The binder covered a mixed surface on a fatty acid synthase-like protein from the ant Wasmannia auropunctata, whose sequence here may represent a single domain. Strands bearing asparagines and aliphatic side chains ran through the site, flanked by loops and helices rich in charged residues. The binder was a nanobody (VHH) of 115 residues.

Target sequence: LDNHILAYRRYYCHKDKSYIILGGLGGFGLELTDWLIFRGARNVVLISRTGIKNGYQRMKVQLWKSYGVNVLIIKDIDVANIQDCEYLLRTAEKEGPVDAIFNLGVVLKDSVLKNQTAETFAESF

Starting nanobody: QVQLVESGGGLVQAGGSLRLSCAASGFSVSINRMAWYRQAPGKEREWVAAINPGIGDPKYADSVKGRFTISRDNAKNTVYLQMNSLKPEDTAVYYCYVRLEGEYWGQGTQVTVSA

This is the structural model for those sequences.
């Protein structure tokens, strides 16, 4: 599907790869995750300081899982710590080769069609 | 308490078939990605197959595509690996795997394929 259908320059996620979202249970994180799943993602790794803390987050995660999406939530990752970053990448790779990492605290200036951050998305509101 | 218990391994001649089972407890196989890994003597543990939650979406290592089939039975909370057209290079200890808050592995089941 990936290379045979691209007659237009549109972002597609690969069902066999994994997508990491730092801050993934925040409001923008949930919206970005919805969008990635809509575009074909089936393995998502959400980094959250607290984990699931409200009914809306729980409902979204349960809904995604019902669609066949592997949703992994990892708490207590410090991205300034290289050992935590290595742990995160190794963990995510077991869910599928990592295709993208979205850091919702970092604005990417030179976004391509398939590399948007939630913070860049929120600023476009 | 999370447990994974593999069974169904054994000795089989090349070209034969085996079906491995992984009985899970303490979590639901229906809403978690389940995987099989294997480790041959002197080698590192390698991924073999995985199945995503819900309707599934099986994926296989290139070395086993077309010969192995991963499946699950949600009522029995059990994951299966059907292994057909076995080769001596499939000889390994096979492990069931799930990632929840941490990694969980079964004890492993030995598969030996004789020439």

Residues are numbered sequentially along each chain, not by an antibody scheme. All structures were computed, and every effect on binding came from a calculated score rather than an experiment.

In the starting model, the nanobody's CDR1 residue R33 reached target N43, N70 and E95. In CDR2, N52 hydrogen-bonded to target N43 and the backbone of R42, P53 rested on V69 and N70, D57 paired with K15, and K59 met D16. In CDR3, Y97 and E103 flanked target K94, while R99 lay across L72, Y87 and T91. Mutations always refer to the nanobody.

## Design 1: P53T+E103Y

P53 rested on target V69 and N70, and E103 formed a salt bridge with target K94. The double mutant scored far below the starting design, which remained the running best. No reliable binding pose was predicted. Losing the proline ring, the negative charge or both could have been responsible.

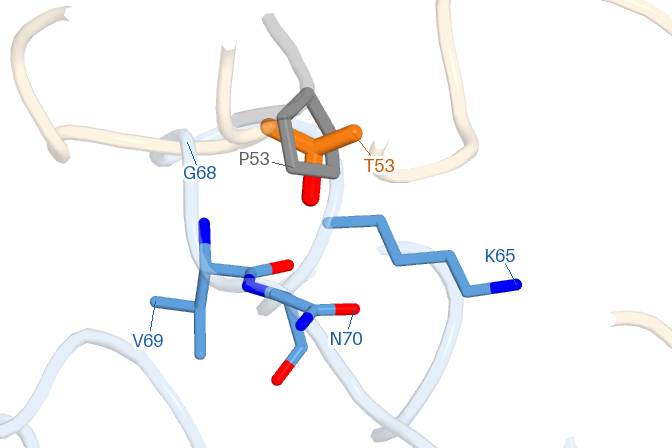
P53T near target K65, G68, V69 and N70, with the old side chain gray, the new one orange and target residues blue. Dashes in these pictures mark polar contacts in a single prediction; the discussion ignores those that don't recur across predictions.

## Design 2: R33K+L100H

R33 hydrogen-bonded to target N43, lay against N70 and formed a salt bridge with E95, whereas L100 in CDR3 only grazed target L72. This design fell far below the running best and could not be placed with confidence. Lysine keeps the charge but lacks arginine's broad hydrogen-bonding group, a possible cost that could not be separated from the histidine's effect.

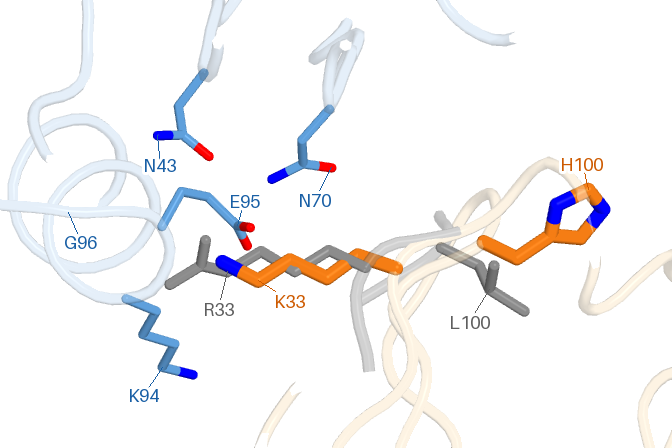
R33K+L100H, shown with target N43, N70, K94 and E95.

## Design 3: I31L

I31 in CDR1 made only slight contact with target K65. The leucine variant scored above the running best and replaced it. The backbone of L31 now hydrogen-bonded to K65, and nanobody I55 settled against target Y67. Moving the side-chain branch away from the backbone may have let the loop sit more favorably.

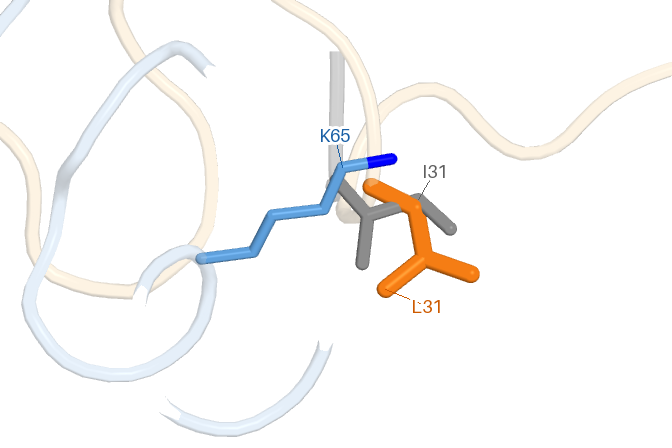
I31L beside target K65.

## Design 4: R33Y

Besides its contacts with target N43 and N70, R33 now held E95 through both a salt bridge and a hydrogen bond to its backbone. Tyrosine scored far below the running best, with no dependable pose. A neutral, rigid ring presumably could not replace a flexible cation that bridged these polar groups.

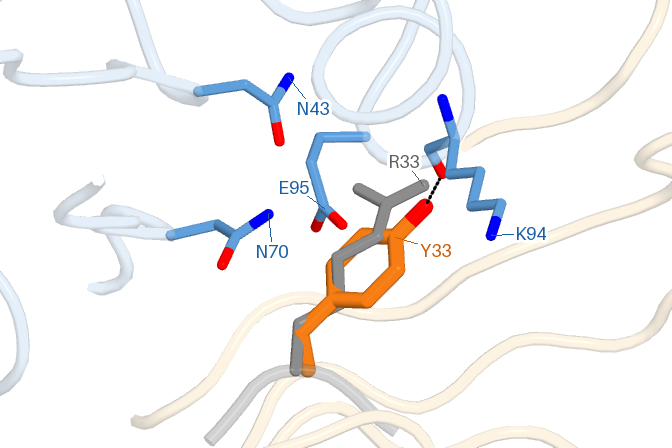
R33Y among target N43, N70, K94 and E95.

## Design 5: R33S+I55T

R33 linked target N43, N70 and E95, and I55 in CDR2 leaned on target Y67. Together the mutations scored far below the running best, leaving the pose uncertain. Serine was probably too short to span arginine's partners, and threonine offered less nonpolar surface, but their separate costs were unknown.

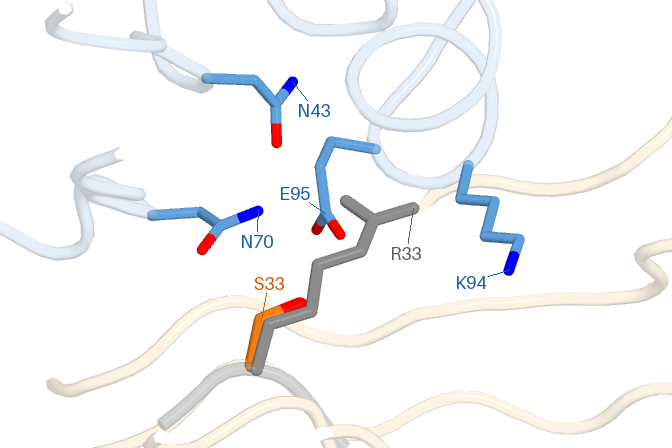
R33S with target N43, N70, K94 and E95.

## Design 6: G56L+Y97R

G56 in CDR2 brushed target G68, and Y97 lay against target K94. The score dropped far below the running best, and no convincing complex emerged. Arginine would have brought a positive charge near a lysine, while leucine added bulk to the loop. Either might have been disruptive.

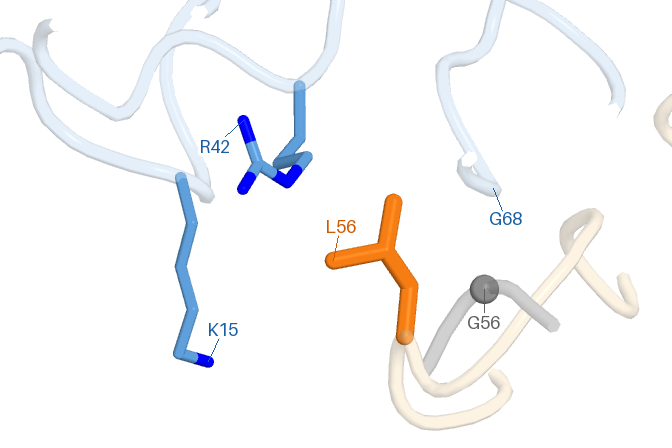
G56L near target K15, R42 and G68.

## Design 7: P53I+K59M

P53 fitted against target K65, V69 and N70, while K59 touched target D16 and hydrogen-bonded to its backbone. This pair also scored far below the running best, without a settled pose. Methionine cannot donate that hydrogen bond, and isoleucine lacks proline's backbone constraint, so there were plausible causes at both positions.

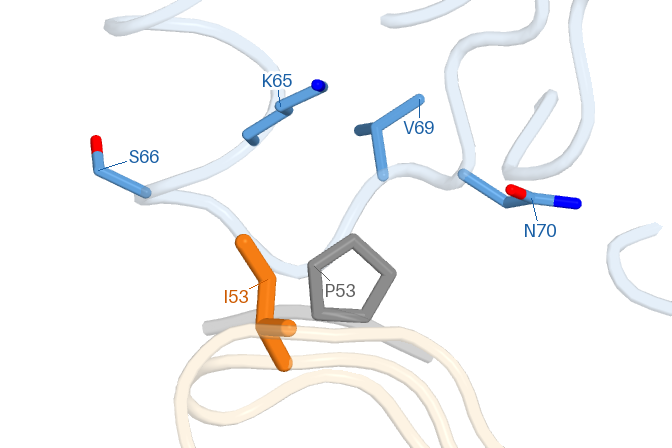
P53I facing target K65, S66, V69 and N70.

## Design 8: E103I

E103 lay alongside target K94 and paired with its charge. Isoleucine left the design far below the running best, and its placement was unreliable. Nonpolar contact alone apparently could not make up for the salt bridge. The same loss may have contributed in design 1.

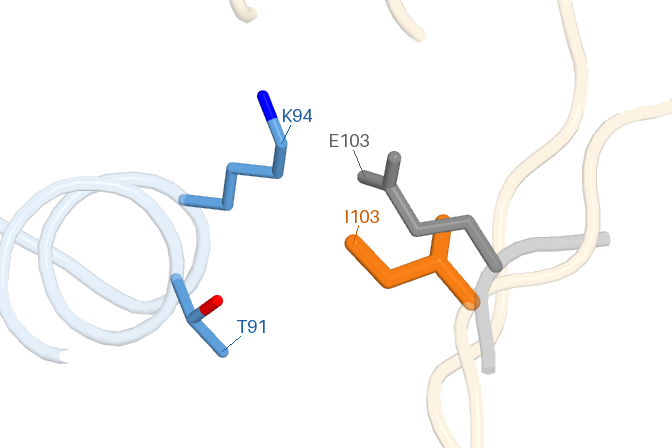
E103I next to target T91 and K94.

## Design 9: L100N

L100 had only a glancing contact with target L72. The mutant scored far below the running best and yielded no trustworthy pose. So slight a contact did not explain the result. Leucine may instead have supported the shape of CDR3, which could also have mattered when histidine replaced it.

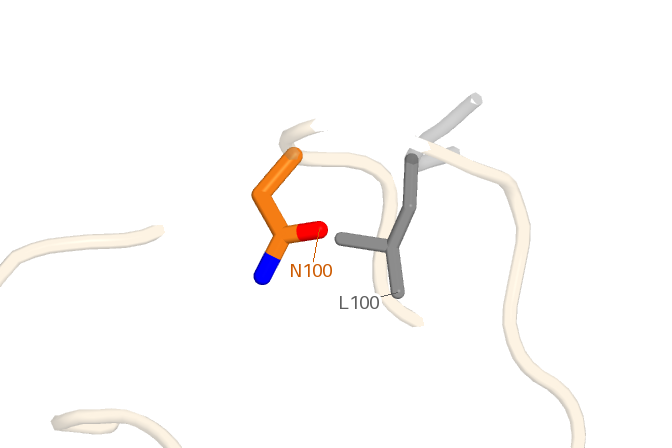
L100N, with no target residue close enough to be drawn.

## Design 10: Y97F

Y97 rested against target K94. Removing its hydroxyl produced a score far below the running best. F97 kept no consistent contact with the target, nanobody E103 stopped packing against K94, and nanobody R99 lost its hydrogen bond to target Y87 and sat near the like charge of K94. The hydroxyl seemed to help organize this whole cluster.

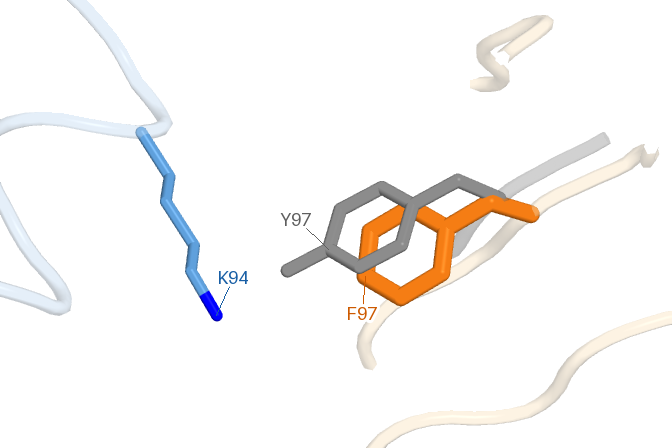
Y97F beside target K94.

## Design 11: G56K

G56 lay at the edge of contact with target G68. With lysine there, the design scored far below the running best and had no well-defined pose. Either the added bulk or the positive charge, close to target K15 and R42, could have interfered.

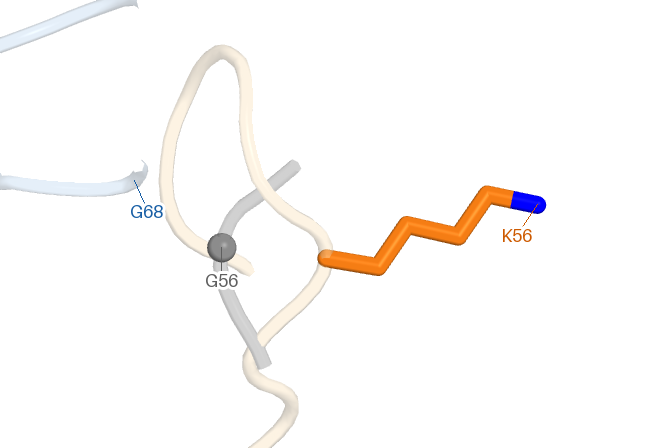
G56K near target G68.

## Design 12: G56A

The same glycine, just touching target G68, received only a methyl group. The result was far below the running best, again without a credible pose. Charge therefore seemed unnecessary to explain the lysine result. More likely, the loop needed a backbone conformation favored by glycine, or had no room for a side chain.

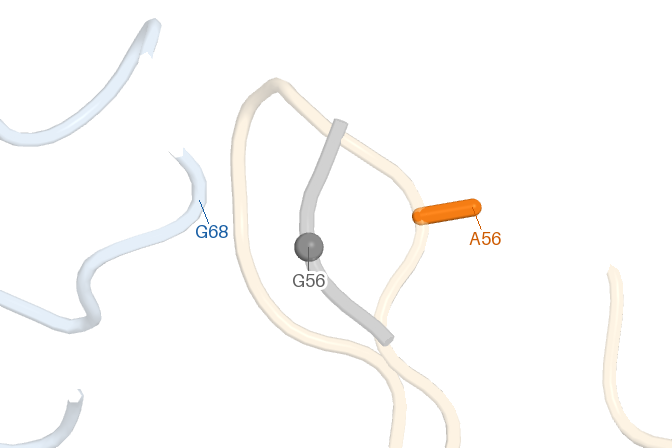
G56A near target G68.

## Design 13: R99Y+E101D

R99 lay on target L72 and T91 and hydrogen-bonded to Y87, while E101, also in CDR3, had no persistent target contact. This combination scored above the running best, and both mutations were carried forward. Y99 covered target L72, I74 and T91, and nanobody Y37 came against target K94. D101 made no lasting contact. An aromatic ring plausibly suited this largely nonpolar patch, although neither mutation was tested alone.

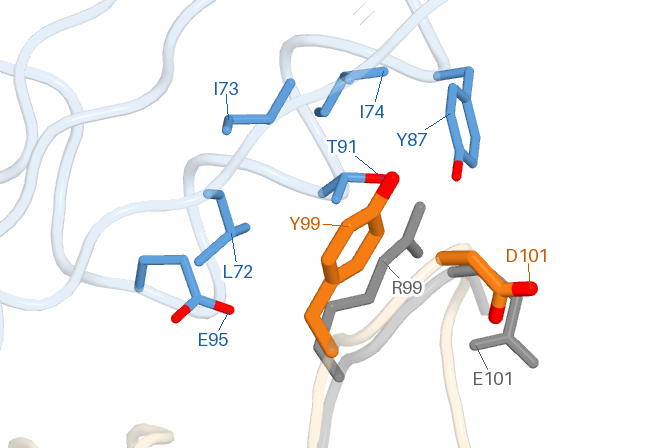
R99Y+E101D, shown with target L72, I74, Y87 and T91.

## Design 14: Y99S

Y99 spread over target L72, I74 and T91. Serine sent the score far below the running best, and the model found no secure pose. Arginine and tyrosine had both reached across this patch, so a long or broad side chain appeared to matter more than a hydroxyl.

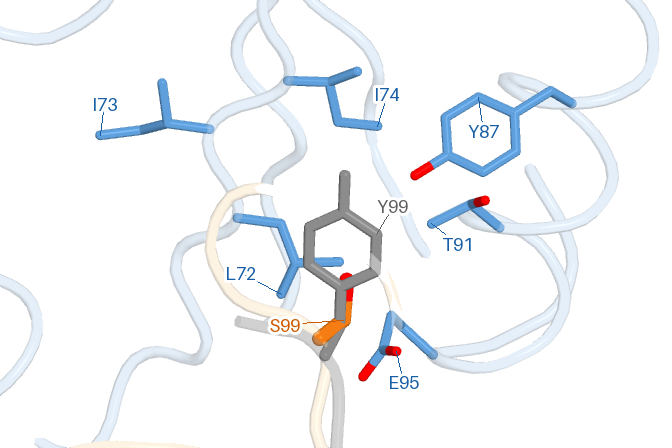
Y99S facing target L72, I74, Y87 and T91.

## Design 15: P53I

P53, here mutated alone, sat on target V69 and N70. The variant scored far below the running best, with no reliable placement. This suggested that hydrophobicity was insufficient, and that proline's compact shape or its restraint on CDR2 was needed.

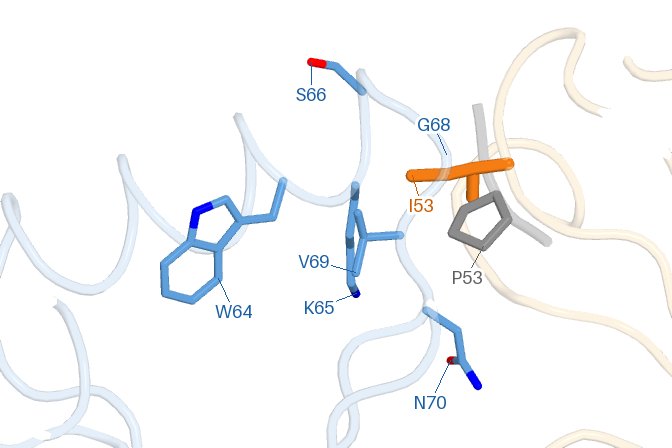
P53I near target K65, G68, V69 and N70.

## Design 16: G56L

In the running best, G56 no longer touched the target consistently. Leucine alone scored far below that design and left the binding mode unresolved. Direct contacts offered no explanation, but the similar results with alanine and lysine pointed toward a role for glycine in shaping the loop.

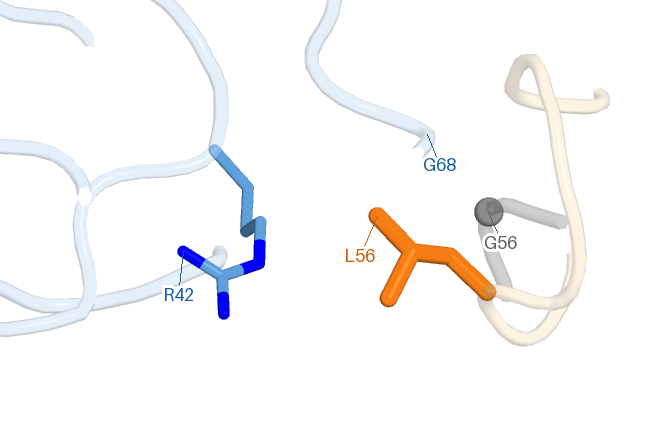
G56L with target R42 and G68.

## Design 17: G54L+Y97N

G54 in CDR2 skimmed target K65, and Y97 lay against target K94. Their replacement scored far below the running best, and no firm pose was predicted. Leucine may have crowded the loop, while asparagine lacked tyrosine's reach and ring. The effects could not be told apart.

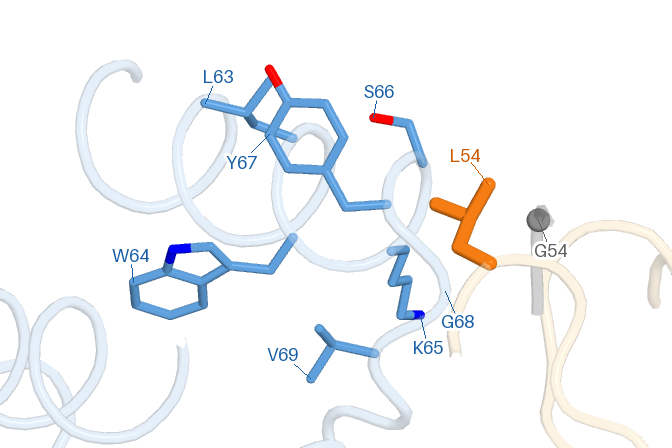
G54L beside the target stretch from L63 to V69.

## Design 18: L31Q

L31 hydrogen-bonded through its backbone to target K65. Glutamine scored above the running best and was retained. The backbone bond persisted, nanobody Y99 gained a hydrogen bond to target Y87, and nanobody Y37 lost contact with K94. Local contacts did not explain the gain. Like leucine, glutamine has no branch next to the backbone, and its polarity may have better suited the lysine's surroundings.

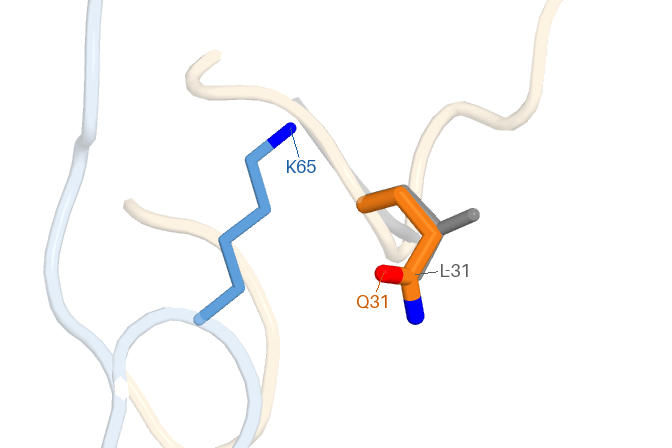
L31Q beside target K65.

## Design 19: P53G

P53 nestled against target K65, V69 and N70. Glycine scored far below the running best, which stayed unchanged. G53 only grazed target K65 and G68. Nanobody Y37 regained contact with K94, but the Q31 bond to K65, the N52 bond to N43 and the I55 contact with Y67 all disappeared. Proline apparently both filled its site and positioned its neighbors.

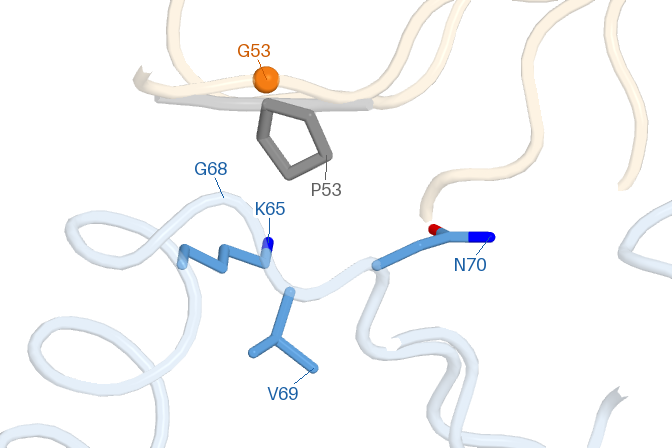
P53G with target K65, G68, V69 and N70.

## What the predictions favored

The best design overall was design 18, carrying I31Q+R99Y+E101D. It scored far above the start and had a confidently predicted interface.

Final nanobody: QVQLVESGGGLVQAGGSLRLSCAASGFSVSQNRMAWYRQAPGKEREWVAAINPGIGDPKYADSVKGRFTISRDNAKNTVYLQMNSLKPEDTAVYYCYVYLDGEYWGQGTQVTVSA

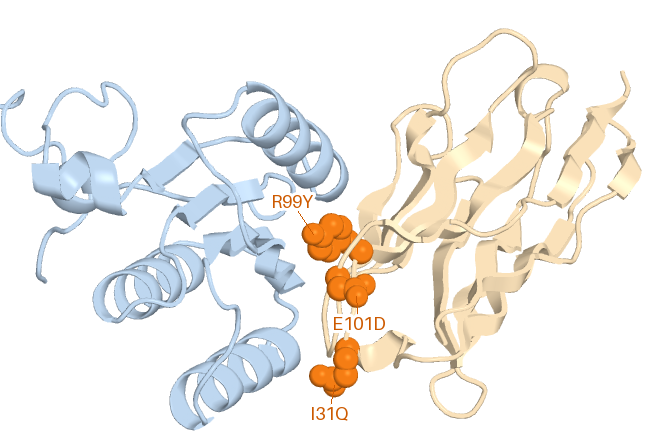
The final complex, with the target pale blue, the nanobody pale orange and side chains that differ from the start as orange spheres.

The predictions favored arginine at nanobody position 33 to bridge target N43, N70 and E95, and proline at 53 to fit against K65, V69 and N70. Position 31 did best with glutamine, its backbone bonded to target K65. N52, never varied, hydrogen-bonded to target N43 and the backbones of R42 and G68. I55 and K59, changed only alongside other mutations, rested on target Y67 and D16.

In CDR3, the models favored a large side chain at 99, with tyrosine covering target L72, I74 and T91 and hydrogen-bonding to Y87. Target K94 was best met by tyrosine at 97 and a negative charge at 103, with framework W105 alongside.

The changes to avoid, by these predictions, were replacing R33 or P53, shrinking residue 99, and removing the Y97 hydroxyl or the E103 charge. Glycine at 56 and leucine at 100 were also best kept, probably because they shaped the loops that met the target.